Side-chain swaps in a minibinder against a single-stranded DNA-binding protein

The target is the single-stranded DNA-binding protein from Thermomonosporaceae.

Target sequence: MNEAHITVIGWVAADPYYTVTANGTPFLSLRVACTPRRYDRETGQWQDLDTMFLTVNCWRALADNVHGSDLQRGQPVVVTGRLRIRQYEKDGQWRFSAEIEASTLGHDLNRGTAEFRPVHRGGALTEEDRREAQEVADQWALGGDVTEDPAAEAA

Starting minibinder sequence: GKISFREFLRASFEEFNEFIREAKARGEEPTMSELLDEAKEIMEKYYPKDDEEYEDEDREAAWNILYALALIYIEDENLYDEVYRELR

Modelled complex:
């Protein structure tokens, strides 16, 4: 319940992970990268700060639609959802992950075009579905390769 | 002299909290841009880029968390306080 609602604009940093839970609920997880900028008064120019990465989790119809859209690493996206910091254990050490449960996700049309195909919608999500999918996604997110900012490549 | 990730998080919360307290004492609320400037200074202090003892993955994880903490503060200050208590 203590979840911040945010919007992040970035790109897909690693190949998305898709699965279906034991209860038949679709789940998709992706890593979204963003390079924030700030104005440097000494140079009079905008500077890029270090790239940050957020895990973005999608459920049910959104998961299926993102999966069916063949969303791939490197593609620019806009994500809205609820942000939380989650604690988990790996190799005997506690670690932390910043994650968004997506309300929606779309292509960033400032950076390109997309084709839209309407689809039908499905049913409700359970708490057991959330727990099962999150455990698998945590293992996946720790091992993925990342893609650099596509806009920087244009230079 | 290298800081553990938990020591980094503790120090970062202390530095964020001091920055926030000082702004509020002036009657101001920190902006996202100001919090990111503070986060950059924290990174330079504890995870300098030129230090061979830190891997890029460690620097990335540290930055991701600082950015997330700034976002959380901006969106929900009560949640920020709860995260702080959980990480202590």

All structures and outcomes described here are computed predictions, and none has been measured.

Step 1. E75Q replaces a glutamate in helix 3 of the starting binder, the first template, which has no reliable placement on the target and so no assignable contacts. Relative to that template, the swap is predicted to be beneficial for binding. Q75 rests against target I6 and hydrogen-bonds to the backbone of target T7. An amide can donate as well as accept hydrogen bonds and is easier to bury than a carboxylate, which may suit this strand. This design becomes the template.

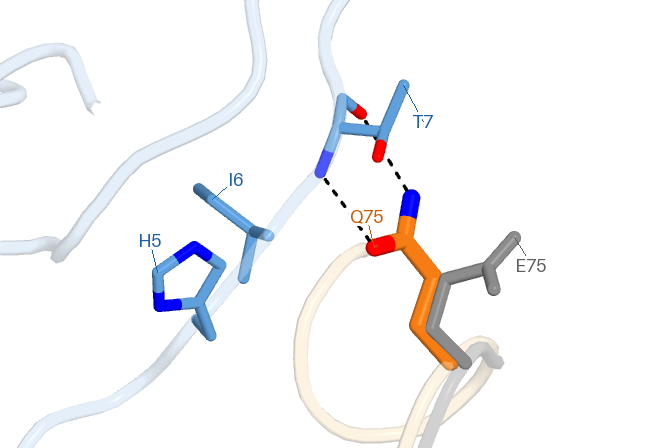
E75Q beside target H5, I6 and T7 (blue), with the old side chain in gray, the new one in orange and the old binder laid onto the new pose. Throughout, dashed lines are the polar contacts of just the one model drawn; the text counts only contacts that most of the models share.

Step 2. E60D and Y67I in helix 3 are combined with E86F in helix 4. In the template, E60 forms a salt bridge with target R31 and touches target F53, Y67 lies against target P36 and M52, and E86 hydrogen-bonds to target N2. Per the model, the combination probably impairs recognition of the target severely. No dependable pose remains. Each swap could disturb an existing contact, so the loss cannot be assigned to any one, and all are discarded.

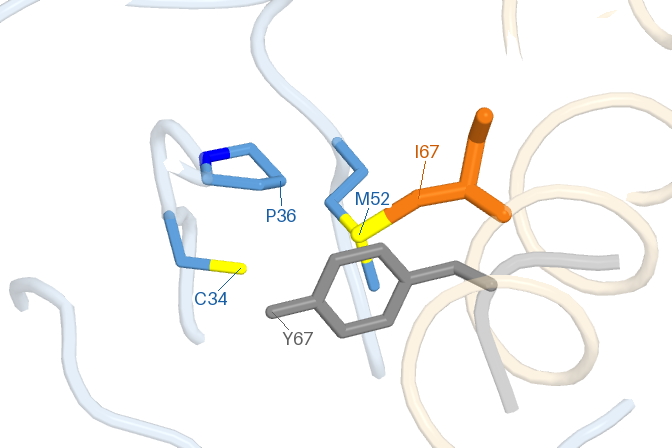
Y67I with target C34, P36 and M52.

Step 3. F5Y in helix 1 accompanies E57F and N64F in helix 3. Beforehand, F5 touches target F96, E57 pairs with target K90 and R95, and N64 lies against target F53 and hydrogen-bonds to its backbone. The resulting complex is expected to be looser than with the template. The binder can no longer be placed reliably. Phenylalanine can supply neither the salt bridges nor the hydrogen bond, a plausible cause, although the swaps are not separated.

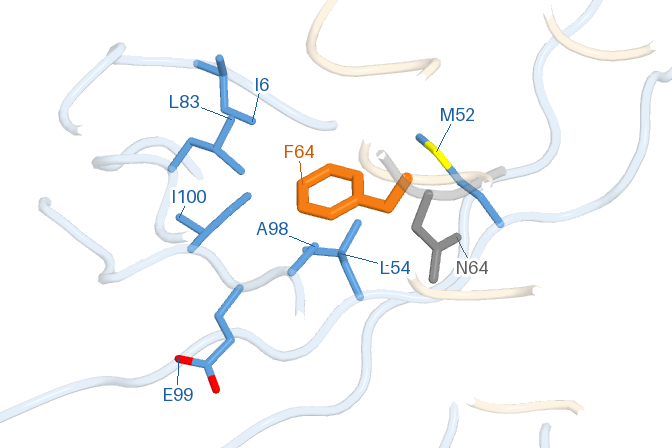
N64F among target residues including M52, L54, L83 and A98.

Step 4. A61L enlarges a helix 3 alanine that only grazes target F96. Predicted binding goes down sharply against the template. With no trustworthy pose, there are no new contacts to inspect. One possibility is that the helix approaches the target too closely here to accommodate leucine. A61 is retained.

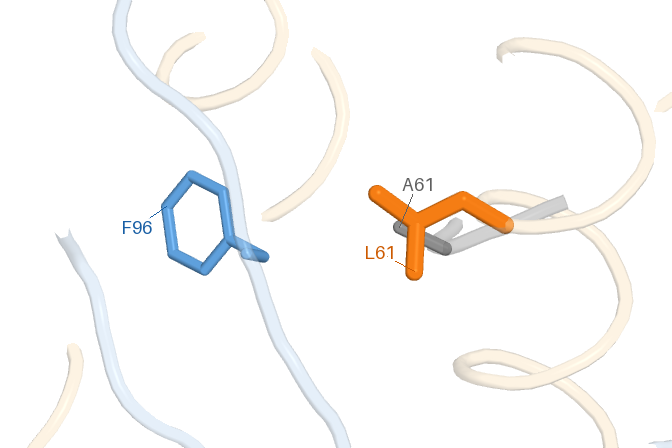
A61L next to target F96.

Step 5. W63Y changes a helix 3 tryptophan that lies against target D50 and M52 and hydrogen-bonds to the D50 backbone. The computed affinity shows a decline from the template. The binding pose becomes uncertain. Tyrosine is also aromatic, but its ring is smaller and its donor sits elsewhere, so it probably cannot reproduce both the packing and the hydrogen bond of the indole.

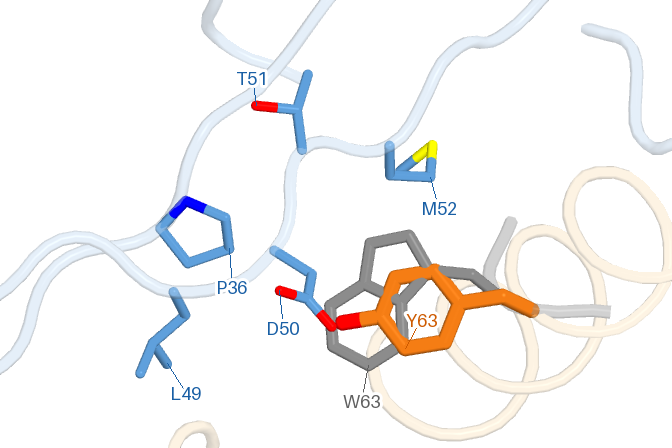
W63Y with target P36, L49, D50, T51 and M52.

Step 6. N64I replaces the helix 3 asparagine that contacts target F53 and bonds to its backbone. Following this swap, the modelled complex shows greatly impaired binding compared with the template. No well-defined pose survives. Isoleucine has no polar side-chain atoms and would leave the target backbone without its partner, which likely outweighs any added hydrophobic contact.

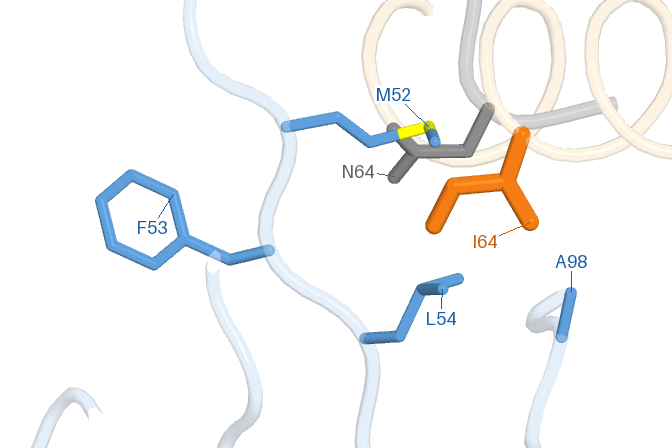
N64I with target M52, F53, L54 and A98.

Step 7. N64R puts a long, charged side chain in place of the same asparagine, the backbone partner of target F53. Relative to the template, it is predicted to be strongly detrimental to binding. The binder again lacks a reliable placement. Arginine can donate hydrogen bonds, so polarity alone appears insufficient. Together with the isoleucine and phenylalanine variants, this suggests that the site needs the short reach of asparagine's amide. The template still carries only E75Q.

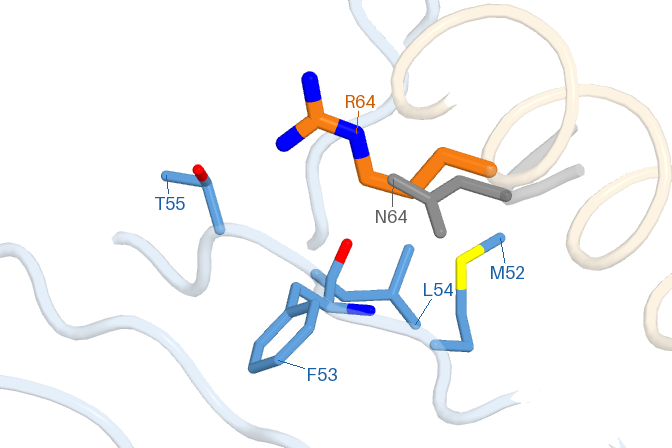
N64R with target M52, F53, L54 and T55.

Step 8. E60Q neutralizes the helix 3 glutamate that pairs with target R31 and touches target F53. Per the model, it probably enhances recognition of the target. Q60 keeps the F53 contact and trades the salt bridge for a hydrogen bond to the backbone of target T51, while binder F8 and I65 gain contact with target F96. A backbone bond may seat the helix more precisely than an ion pair with a flexible arginine. The swap joins the template.

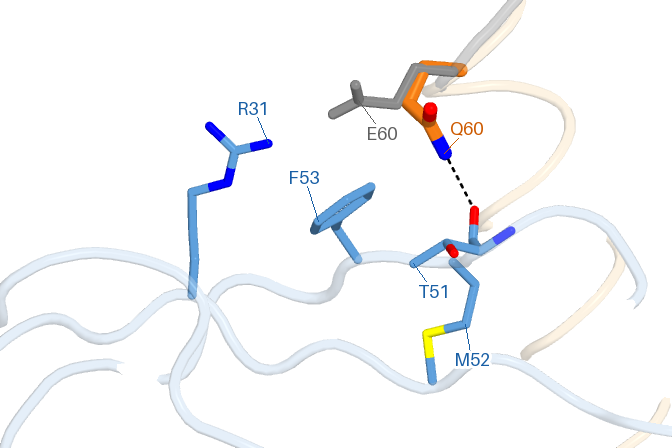
E60Q with target R31, T51, M52 and F53.

Step 9. Y67F removes the hydroxyl from the helix 3 tyrosine lying against target P36 and M52. The modelled complex is likely looser than with the template. F67 touches the same residues, while binder F8 loses contact with target F96. The local contacts do not explain the decline, though the hydroxyl may help to orient the ring.

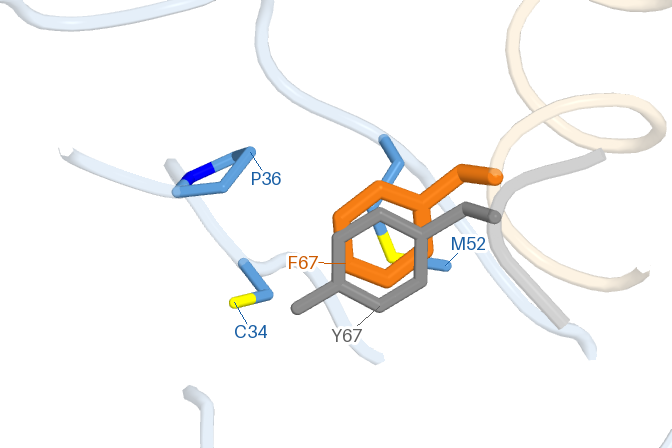
Y67F with target C34, P36 and M52.

Step 10. Y67W places a larger ring at the same position, where tyrosine meets target P36 and M52. Computed binding goes down relative to the template. W67 keeps both contacts and also reaches target V8 and L54, but binder F8 again parts from target F96. The bulkier ring may alter how the binder sits, so touching more of the target need not help. Y67 stays.

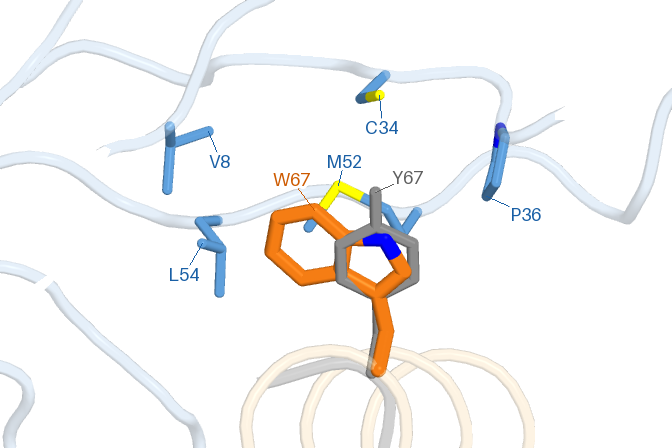
Y67W with target V8, C34, P36, M52 and L54.

Step 11. F5W, Q60R and V83S alter helices 1, 3 and 4, respectively. In the template, F5 contacts target I85, Q87 and F96, Q60 bonds to the target T51 backbone and touches target F53, and binder V83 has no persistent partner. The predicted affinity shows a steep decline from the template. W5 now lies against target W94, R95 and F96, R60 only brushes target F53, and S83 makes no steady contact. Both the lost backbone bond and the relocated ring may contribute. None of the swaps is kept.

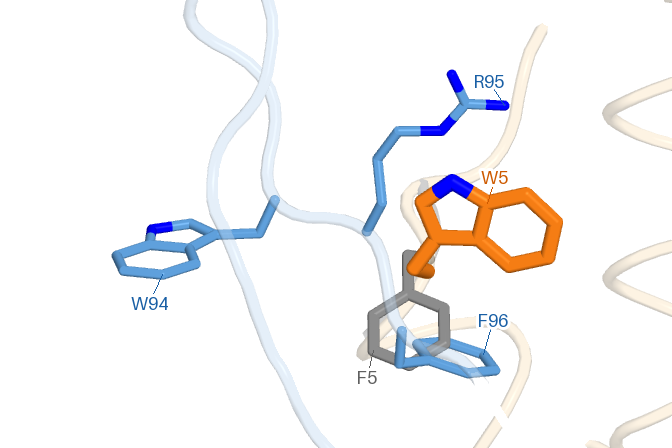
F5W with target W94, R95 and F96, the old binder laid onto the new pose.

Step 12. Q75D shortens and charges the helix 3 residue that touches target T7 and bonds to its backbone. Following the swap, the complex shows much weaker predicted binding than the template. D75 makes only marginal contact with target I6 and T7, and the hydrogen bond is gone. As with the original glutamate, a carboxylate seems ill suited to this strand, and aspartate also has less reach.

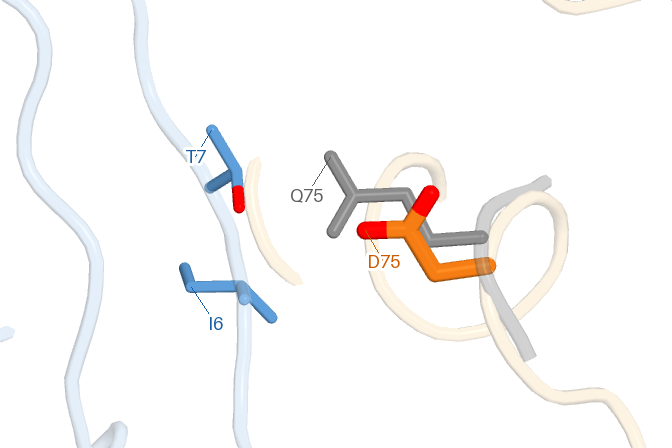
Q75D beside target I6 and T7.

Step 13. I65W and A68L in helix 3 are combined with D76N in the following loop. Beforehand, I65 contacts target I85, F96, S97 and A98, A68 touches target L83, and D76 has no steady partner. Relative to the template, the set is predicted to be highly beneficial for binding. W65 rests on target F96, L68 on target L83, and N76 skims target A4 and H5. Binder F5, R6 and L9 gain contact with target W94. Meanwhile, binder F8 and L36 leave target F96 and P36, respectively, and binder D58 loses its salt bridge to target R95. Larger nonpolar side chains may fit the target's hydrophobic strands better, but no single swap can be credited. All enter the template.

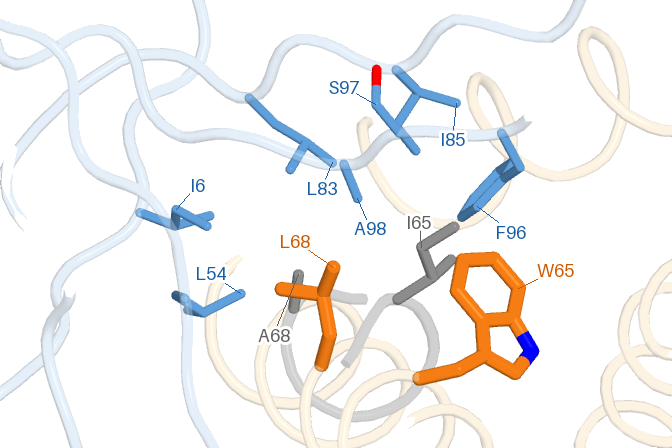
I65W and A68L among target residues including L83, I85, F96 and A98.

Step 14. W63L and the reversion W65I in helix 3 accompany E82W in helix 4. In the template, W63 contacts target L49, D50 and M52 and bonds to the D50 backbone, W65 meets target F96, and E82 grazes target N2. Per the model, the set probably impairs recognition severely. The pose shifts: L63 touches only target D50, I65 scarcely reaches target I85 and A98, and W82 lies against target M1 and E3. Binder F5, R6 and L9 all leave target W94. Renewed packing of binder L36 on target P36, and salt bridges from binder E57 and D58 to target K90 and R95, do not compensate. Removing the helix 3 tryptophans is a plausible cause, though not an isolated one.

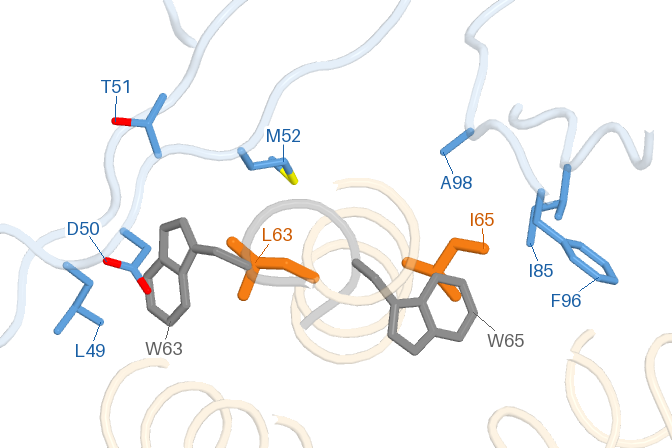
W63L and W65I among target residues including L49, D50, M52, I85 and F96.

Step 15. Q75Y replaces the helix 3 glutamine that contacts target I6 and T7 and bonds to the T7 backbone. The complex is expected to be far looser than with the template. No credible pose is found. Neutrality alone is apparently not enough here, as the bulky, rigid ring probably cannot place a polar group where the amide sits.

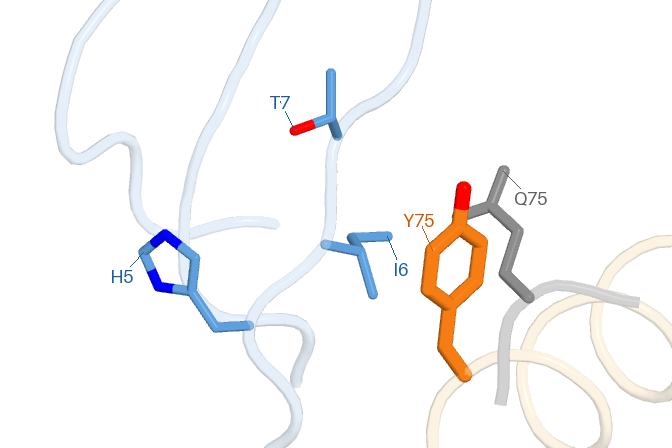
Q75Y beside target H5, I6 and T7.

Step 16. L68P introduces proline into helix 3 where leucine touches target L83. Predicted binding falls far below that of the template. P68 contacts target L54 instead, and binder L9, N64 and W65 lose their packing against target W94, M52 and F96, respectively, although binder D58 regains its salt bridge to target R95. Proline lacks the backbone amide hydrogen that a helix needs, so a distortion could explain these scattered losses. The template is unchanged.

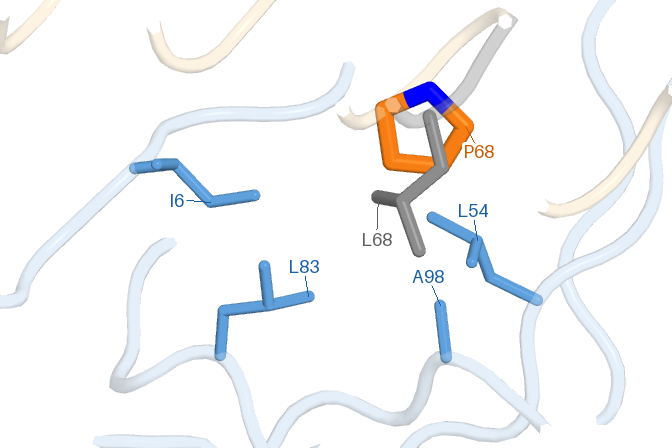
L68P with target I6, L54, L83 and A98.

The best design overall is that of step 13, which carries E60Q, I65W, A68L, E75Q and D76N and is predicted to bind far better than the start, with a confidently modelled interface.

Final sequence: GKISFREFLRASFEEFNEFIREAKARGEEPTMSELLDEAKEIMEKYYPKDDEEYEDEDRQAAWNWLYLLALIYIQNENLYDEVYRELR

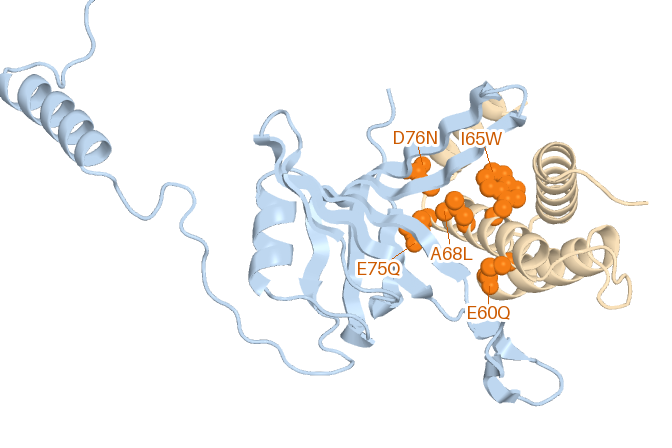
The whole final complex, with the target in pale blue, the binder in pale orange and side chains that differ from the start as orange spheres.

The predictions favor a binder whose helix 3 combines hydrogen bonds to the target backbone with hydrophobic packing. Neutral amides of suitable length, binder Q60, N64 and Q75, engage the backbone at target T51, F53 and T7, and the indole of binder W63 does so at target D50. Tyrosine is preferred at binder position 67, against target C34, P36 and M52, and alanine over leucine at 61. Large nonpolar residues at binder positions 65 and 68, facing target F96 and L83, are favored as part of a set with N76. Around this core, binder helix 1 covers target W94 and F96, helix 2 meets target R38 and L49, and helix 4 lies against target L83 and I85, though these contacts are not tested individually. The predictions disfavor acids or tyrosine at binder position 75, hydrophobic or long charged residues at 64, a smaller side chain at 63, and proline at 68.